A nanobody against a BrnT family toxin

The surface covered in this study, on a BrnT family toxin from Acidithiobacillus, brought together a helical stretch bearing acidic side chains and a tryptophan, and neighbouring strands and loops bearing leucine, valine and phenylalanine. The binder was a nanobody, a single antibody domain with three variable loops, CDR1, CDR2 and CDR3.

Target sequence: MIIRRIRWDEQKHQSSLEKHGLDFRDADWVLESHYRLDVPVVRNDEMRLQSFAYVFEVLAVLSLAHAERGEESCIISFRKASAEEREMYHEWLENDFTD

Starting nanobody: QVQLVESGGGLVQPGGSLRLSCAASGFEFSGLEIHGMGWFRQAPGQGLEAVAAILGSGGAAYYADSVKGRFTISRDNSKNTLYLQMNSLRAEDTAVYYCAARARSIYTRGRPIYYWGQGTLVTVSS

Structure prediction before any mutation:
């Protein structure tokens, strides 16, 4: 059994929820997606992942920033993907994804 | 055991309105068992098309481009019911509409699992 713990800074959660309308409690939608794309990013000398997944296959692409520390996922931001990020994700699905 | 039952389909003229309902049992919408719920449709001879979705505790809604501005997804947690308000209906909206729910992996042993209703037919015709 693999156990993942999800945590966040509550002030950042409230700020992100106000700004983007997506609750960090729903981040496992992206984390558990079969079609998840992970893009490594270094910010402030910390390794993060920017992860992308569809909502119900086509309705929207979500963008989740998180840091992985052992068995914990620390959620940093959760929003709809930008137009540029959607295009990148669609290109990855068409050209590079292998099921 | 999770069950989803759709209702509210029928025959309607172009420009008309219908409201579809999806009654859930076996868990609560606001509980931790479900990531989100949505509506899919399948027209005769066509593949399955995602129509609308609502995530988590009901905060965010998403729509296919073909229905934006005309359809509204919502839910009533006290009745454990998901709704799809369909306005300005067109012949192209004719389809069997299915309610779906995506389960969280903690309740499905690490697999993404979808629950589906039986479907309800919507016919838009003069």
């Amino acid at each position: 059994m693999i156990i993942r713990r999800i945590r966040w800074d509550e002030q950042k959660h409230q700020s992100s929820l106000e700004k983007h309308g997506l609750d960090f409690r729903d981040a496992d939608w992206v984390l558990e997606s079969h079609y998840r794309l992970d893009v490594p990013v270094v910010r402030n000398d910390e390794m993060r992942l920017q992860s992308f997944a569809y909502v119900f296959e086509v309705l929207a692409v979500l963008s989740l920033a998180h840091a992985e520390r052992g068995e914990e996922s620390c959620i940093i931001s959760f929003r709809k993907a930008s137009a540029e990020e959607r295009e990148m994700y669609h290109e990855w699905l068409e050209n590079d994804f292998t099921d | 055991q999770v069950q989803l039952v759709e209702s509210g389909g029928g025959l309607v003229q172009p420009g008309g309105s219908l409201r579809l309902s999806c009654a859930a049992s076996g868990f609560e919408f606001s509980g931790l068992e479900i990531h989100g719920m949505g509506w899919f449709r399948q027209a005769p001879g066509q593949g399955l098309e995602a129509v609308a979705a609502i995530l988590g505790s009901g905060g965010a809604a998403y729509y296919a481009d073909s229905v934006k501005g005309r359809f509204t997804i919502s839910r009533d947690n006290s009745k454990n019911t998901l709704y799809l308000q369909m306005n300005s209906l067109r012949a192209e909206d004719t389809a069997v509409y299915y309610c779906a729910a995506r389960a969280r992996s903690i309740y499905t042993r690490g697999r993404p699992i979808y629950y589906w209703g039986q479907g309800t037919l919507v016919t838009v015709s003069s």

All structures were predicted by computer, and the outcomes were calculated from their interfaces rather than measured. Numbering is sequential along each chain and follows no antibody scheme. Each round was compared with the parent sequence, the best design up to that point. The first parent was the starting nanobody, which the model could not place on the toxin with confidence.

Round 1 introduced Y62M in CDR2, and predicted binding was essentially unchanged. The methionine lay against target V55, L62 and K80, a largely nonpolar setting suited to its flexible side chain. These contacts brought no clear advantage, and the tyrosine stayed.

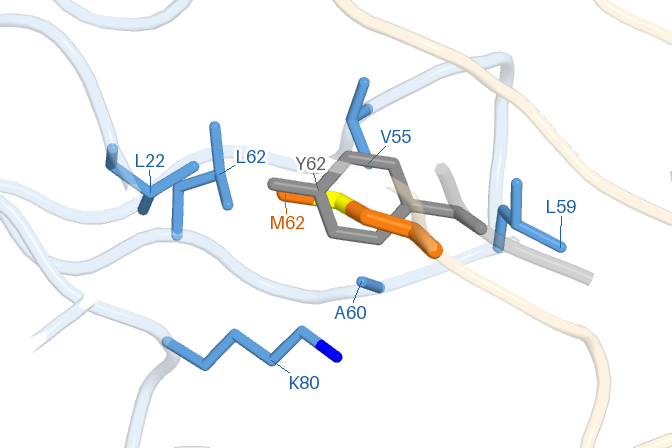
Y62M beside target V55, L62 and K80, with the old side chain in gray, the new one in orange and target residues in blue. Throughout, dashed lines are the polar contacts of just the one model drawn; the discussion ignores those that don't recur across predictions.

In round 2, S105I in CDR3 ranked better. The nanobody now had a defined position, with the isoleucine resting against target E32. Although glutamate ends in a charge, its methylene groups offer a nonpolar surface, which isoleucine may have used. This variant became the parent sequence.

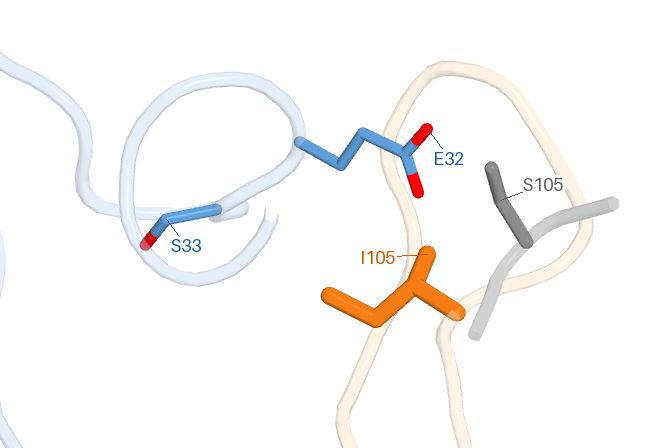
S105I with target E32 and S33.

Round 3 tested R102V in CDR3, and predicted binding was greatly reduced. The arginine had lain against target W29 and F56, whereas the valine variant could not be placed reliably. A long cationic side chain pairs well with aromatic rings, and valine probably lacked the reach, the charge or both.

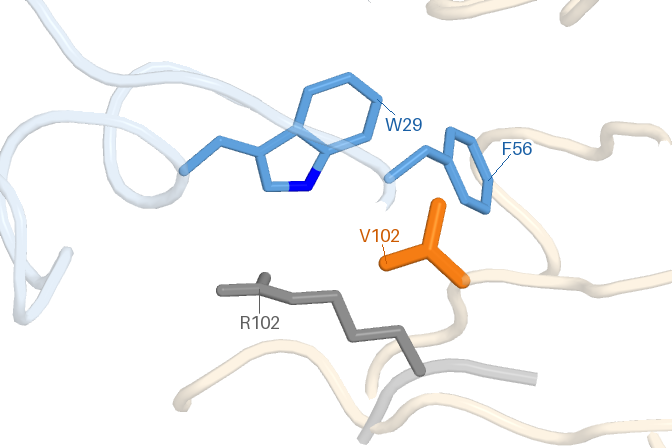
R102V with target W29 and F56.

G38K+L55D, spanning CDR1 and CDR2, ranked far worse in round 4. Binder G38 had grazed target F56, and binder L55 had packed against target W29 and V55. No dependable complex remained. Both substitutions put charges beside hydrophobic groups, where shedding water is costly, so either could have been responsible.

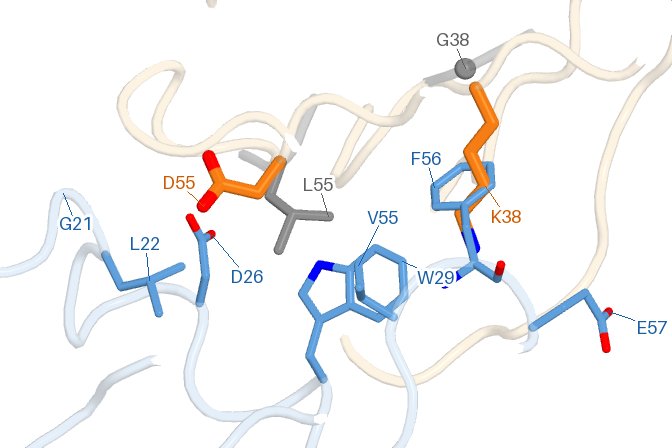
G38K+L55D laid onto the parent's pose, with target W29, V55 and F56.

With R104H in CDR3, the design of round 5 was less likely to bind, by the model. The arginine had formed a salt bridge with target D28, and without it the nanobody's position became uncertain. Histidine is shorter and mostly uncharged at neutral pH, which presumably made it a poorer partner for the aspartate.

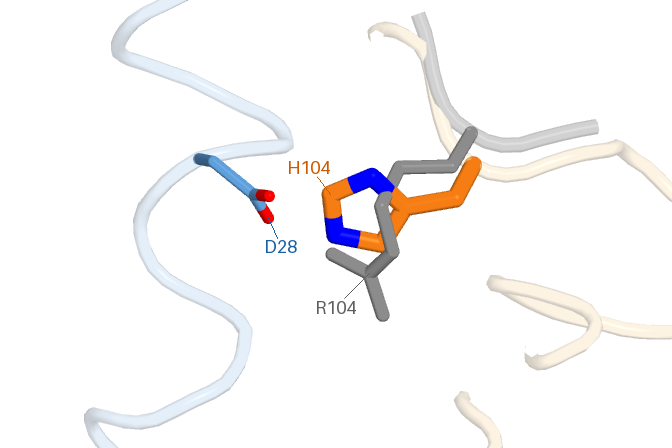
R104H with target D28.

Round 6 brought I105R in CDR3, a substitution predicted to be harmful. The isoleucine had leaned on target E32, and although arginine might seem a natural partner for glutamate, the model found no convincing arrangement for the variant. An opposite charge nearby was apparently no replacement for that packing.

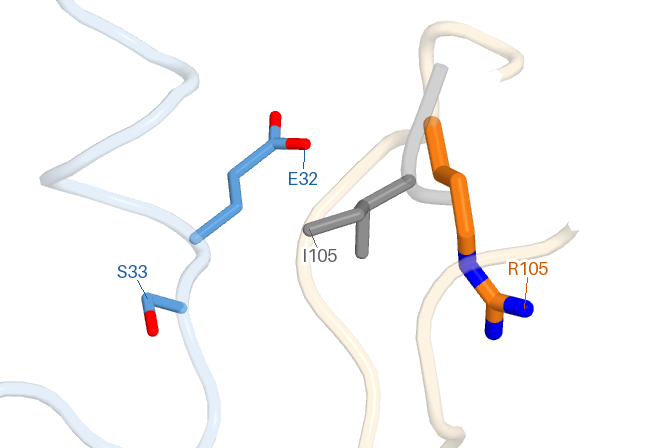
I105R with target E32 and S33.

In round 7, S57G in CDR2 ranked worse. The serine had only brushed target D23, R25 and D26, yet the glycine variant lost its defined placement. Such light contacts hardly explain the result, though glycine may have made the loop too flexible.

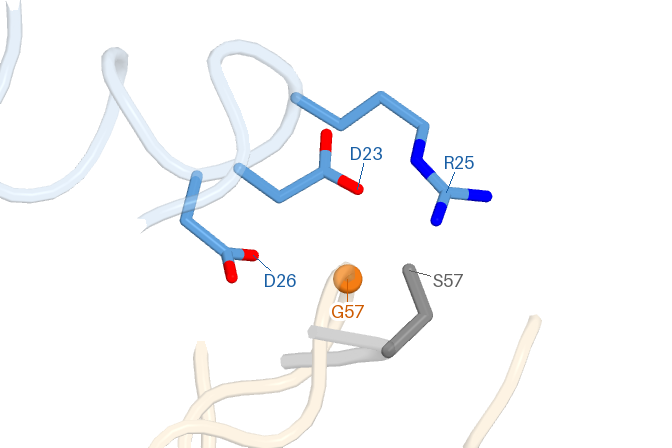
S57G with target D23, R25 and D26.

Round 8 combined substitutions in CDR1 and CDR3, H35S+R102K, and predicted binding was improved. Binder H35 had contacted target D28 and W29, with a hydrogen bond to the former, while serine only skimmed W29. K102 preserved the arginine's packing against target W29 and F56. In CDR2, L55 exchanged target V55 for D26, and binder S57 and the G58 backbone gained hydrogen bonds to that aspartate. The loops may have settled more favourably, although neither substitution was tested alone on this parent. Both were carried forward.

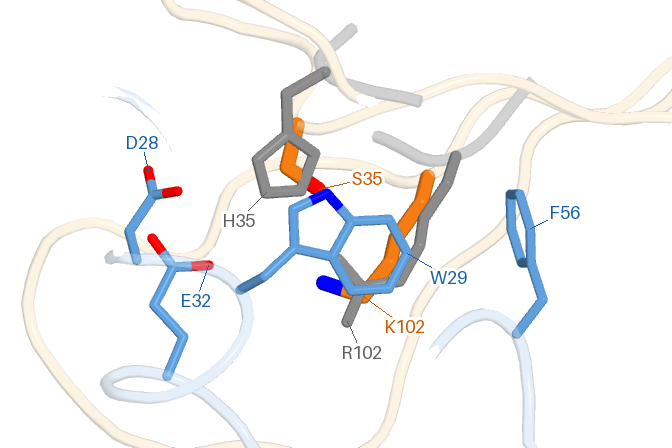
H35S+R102K with target D28, W29, E32 and F56.

The CDR3 pair I105K+Y114W reduced predicted binding in round 9. Lysine still touched target E32 but lacked the backbone hydrogen bond that isoleucine had made to it. Tryptophan reached target W29 as well as F56, the tyrosine's partner. Binder K102 gained a salt bridge to target D28 but left F56, and binder R109 lost contacts with target E32 and S33. The losses seem to have outweighed the gains, with neither substitution isolated as the cause.

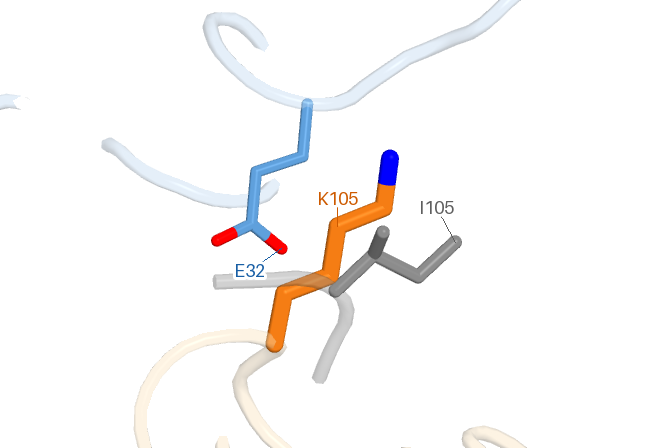
I105K with target E32.

Round 10 tried R109T in CDR3, which ranked worse. The arginine had packed against target E32 and R36, despite the latter's like charge, and had hydrogen-bonded to the target backbone at S33, H34 and R36. Threonine made no lasting contact, and binder G110 lost its backbone bonds to target E32 and H34. The long side chain probably held this part of the loop in place.

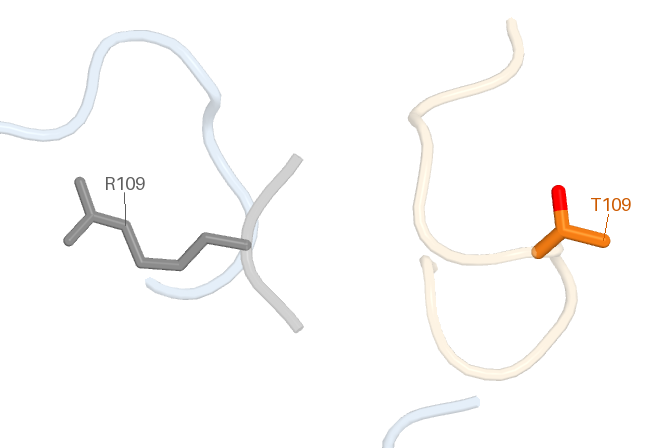
R109T, with the parent laid onto the variant's pose and no target residue near enough to draw.

In round 11, R109Y+G110S in CDR3 was predicted to be harmful. Neither new residue kept a steady hold on the toxin, so the arginine's network and the glycine's backbone bonds to target E32 and H34 disappeared. A new contact between binder L106's predecessor, I106, and target M1 evidently did not compensate.

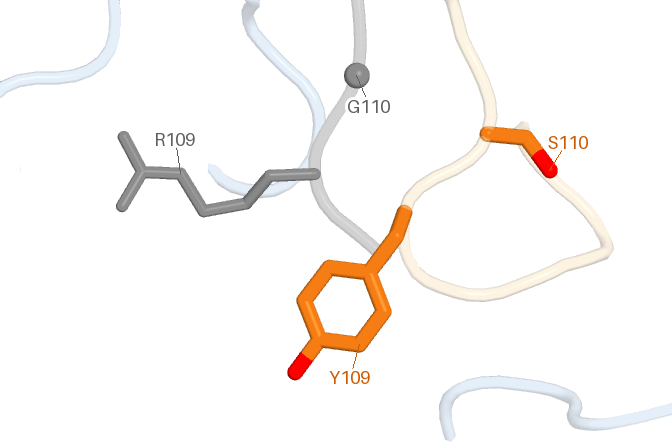
R109Y+G110S, with the parent laid onto the variant's pose and no target residue within drawing range.

F29S in CDR1 made the design of round 12 more likely to bind, by the model. Neither residue had a persistent contact with the toxin, so the effect was presumably indirect, perhaps through the shape of the loop. Binder S35 gained hydrogen bonds to target D28 and W29, and binder L55 returned from target D26 to V55, while binder G58 and Y62 lost contacts with target D26 and L62, respectively. The substitution joined the parent sequence.

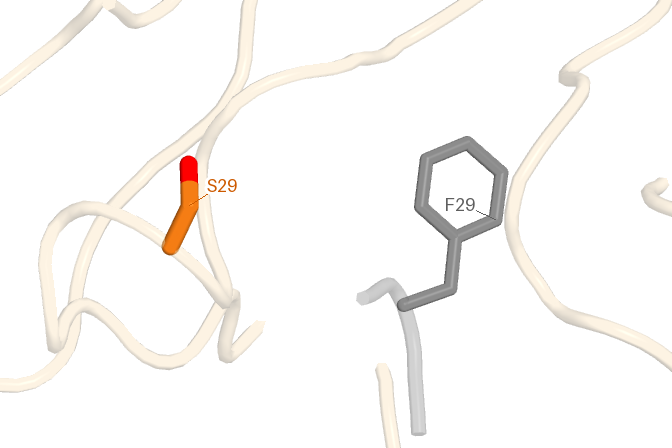
F29S, with the parent laid onto the variant's pose and no target residue close enough to show.

Round 13 introduced S35R+Y62F in CDR1 and CDR2, and the pair was predicted to be harmless but no help. Arginine replaced the serine's side-chain hydrogen bonds with salt bridges to target D26 and D28 and a bond to the R25 backbone. Phenylalanine kept the tyrosine's contacts with target V55, A60 and K80, exchanging L59 for L22 and L62. The nanobody shifted, and its K102 lost a salt bridge to target E32. Gains and losses may have cancelled, and the parent sequence was retained.

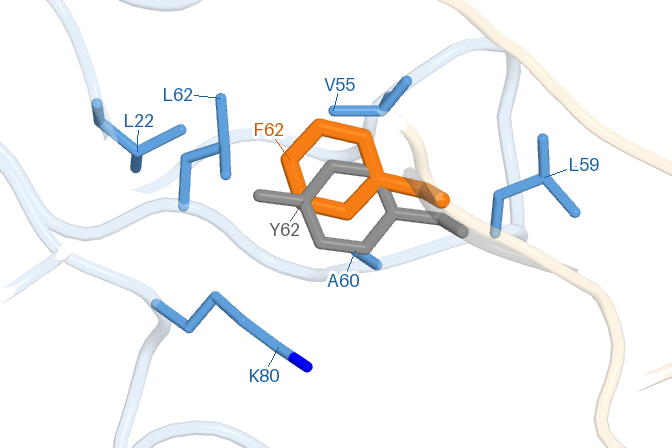
Y62F with target L22, V55, L59, A60, L62 and K80.

In round 14, the CDR1 reversion S35H ranked far worse. Serine had hydrogen-bonded to target D28 and W29, while histidine left no trustworthy placement. Size alone is an unlikely reason, since arginine had just been accommodated. The rigid ring, present in earlier parents, may have fitted poorly once the binder carried K102 and S29.

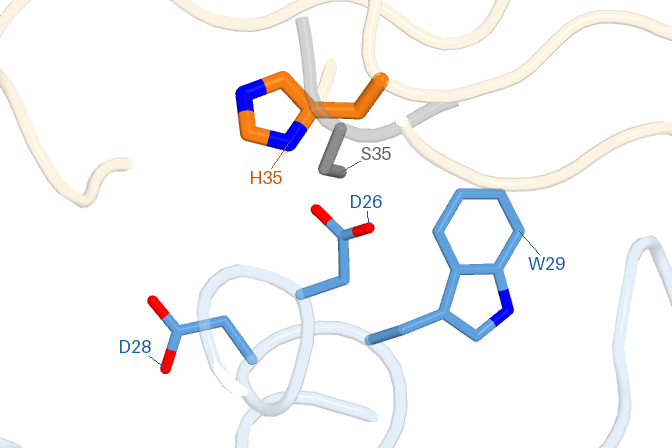
S35H with target D26, D28 and W29.

Round 15 tested A53R+L55V in CDR2, and predicted binding was sharply reduced. The alanine had sat against target F56 and the leucine against W29 and V55, but the variant had no settled position. Arginine may have crowded a hydrophobic contact, valine may have fallen short of one, or both.

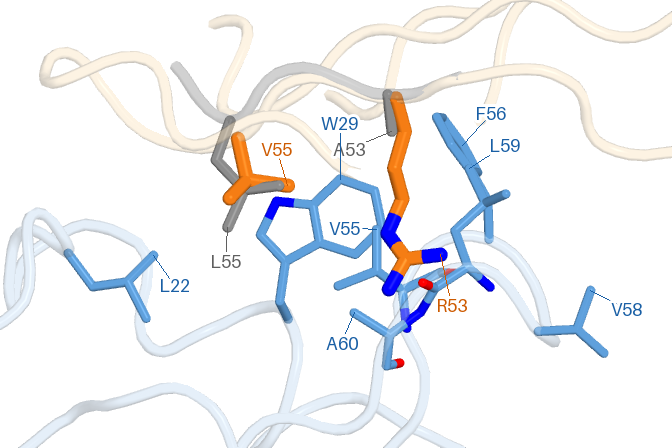
A53R+L55V laid onto the parent's pose, with target W29, V55 and F56.

G36L in CDR1, the substitution of round 16, was predicted to be very harmful. Glycine had made only glancing contact with target W29, and with leucine the complex could no longer be modelled reliably. Leucine probably needed room that was not available, or altered the local backbone.

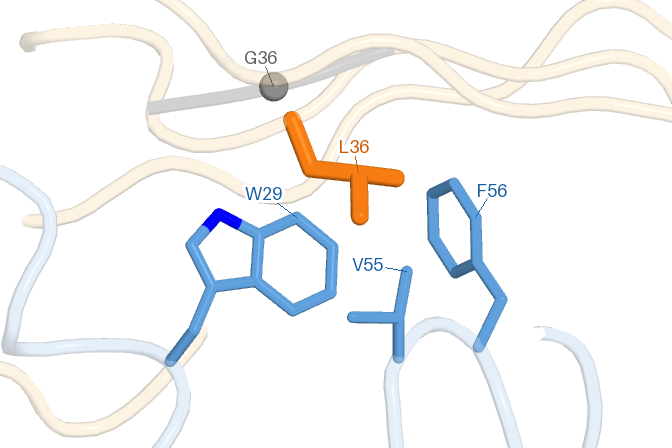
G36L laid onto the parent's pose, with target W29, V55 and F56.

With K102Y+G110Y in CDR3, round 17 gave a design much less likely to bind, by the model. Lysine had formed salt bridges with target D28 and E32 while lying against W29, and glycine had bonded to target E32 backbone to backbone. The variant's position was unresolved. Lost charge and added bulk are both plausible causes.

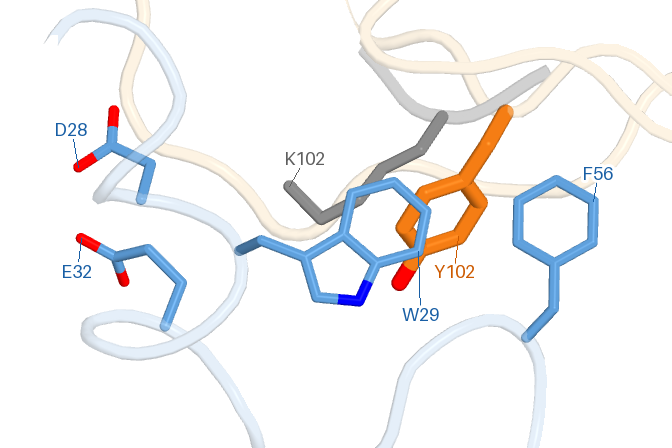
K102Y with target D28, W29, E32 and F56.

In round 18, S57Y+Y62Q in CDR2 ranked worse. The new tyrosine pressed against target D23, R25 and D26, where serine had made little contact. Glutamine kept target L59 and A60 and hydrogen-bonded to K80, but lost V55. The nanobody moved, and its S35 lost its hydrogen bonds to target D28 and W29, which may have cost more than the new packing supplied.

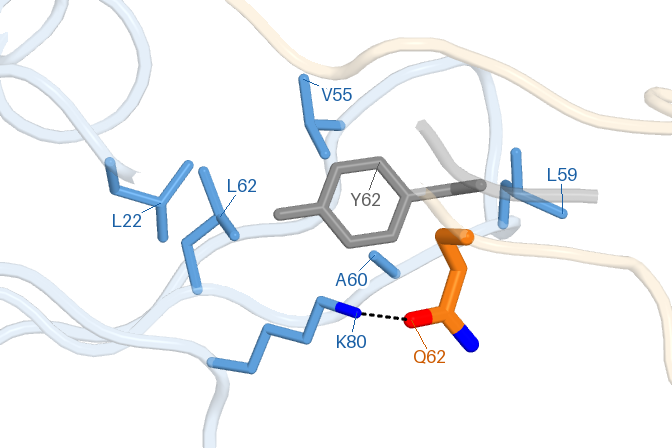
Y62Q with target V55, L59, A60 and K80.

Round 19 introduced G59F+I106L in CDR2 and CDR3, a pair predicted to be helpful. Glycine had scarcely reached target G21, whereas phenylalanine rested on both L17 and G21. Leucine kept the isoleucine's backbone hydrogen bond to target E32 but gave up contacts with M1 and R4. The added hydrophobic packing is a plausible explanation, though the two substitutions were not separated. Both were kept.

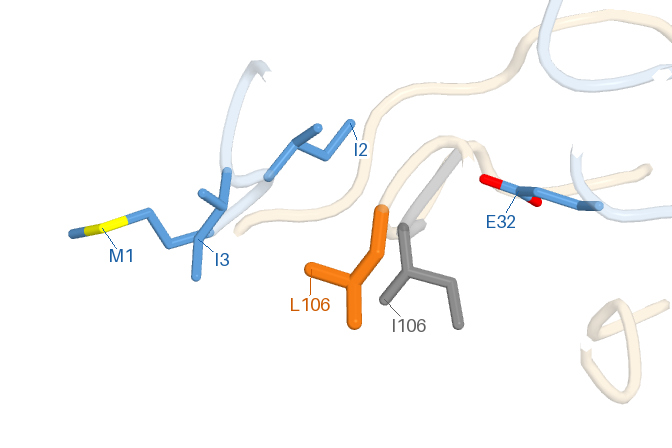
I106L with target M1, I2, I3 and E32.

This variant was the best overall. It carried F29S+H35S+G59F+R102K+S105I+I106L and ranked far better than the starting nanobody, with an interface predicted at moderate confidence.

Final nanobody: QVQLVESGGGLVQPGGSLRLSCAASGFESSGLEISGMGWFRQAPGQGLEAVAAILGSGFAAYYADSVKGRFTISRDNSKNTLYLQMNSLRAEDTAVYYCAAKARILYTRGRPIYYWGQGTLVTVSS

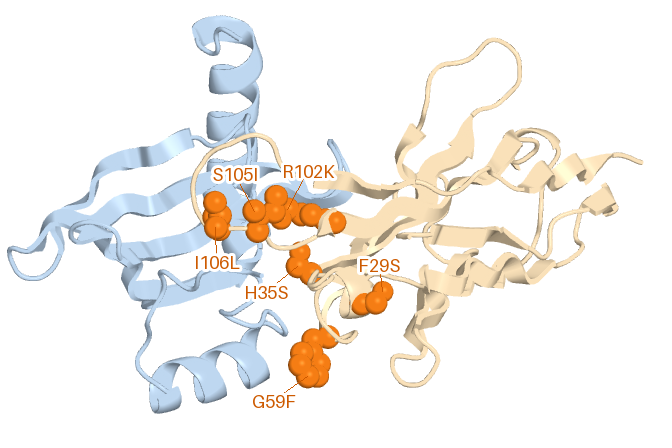
The final complex, with the target in pale blue, the binder in pale orange and side chains that differ from the start as orange spheres.

Against the acidic helical stretch of this toxin, the predictions favour long, positively charged side chains at particular CDR3 positions: lysine or arginine at 102 beside target W29, and arginine at 104 reaching target D26 and D28. They also favour a loop fastened along the target, with binder R109 bonding to the target backbone and the backbones of binder I105, L106 and G110 bonding to target E32. Isoleucine was preferred to a positive charge at 105. Binder Y107, never varied, covered target I6, R25, A27, D28 and L31.

Over the hydrophobic surface, the predictions favour nonpolar or aromatic partners: binder F40, A50, A53, L55 and Y114 around target W29, V55 and F56, binder Y62 on target L59 and A60, and possibly binder F59 on target L17. In CDR1 they favour serine at 29, a hydrogen-bonding serine at 35 and glycine at 36. Designs fared poorly in the model when they brought charges to the hydrophobic patch, removed the positive charge at 102, 104 or 109, added bulk at 36 or replaced the serine at 57.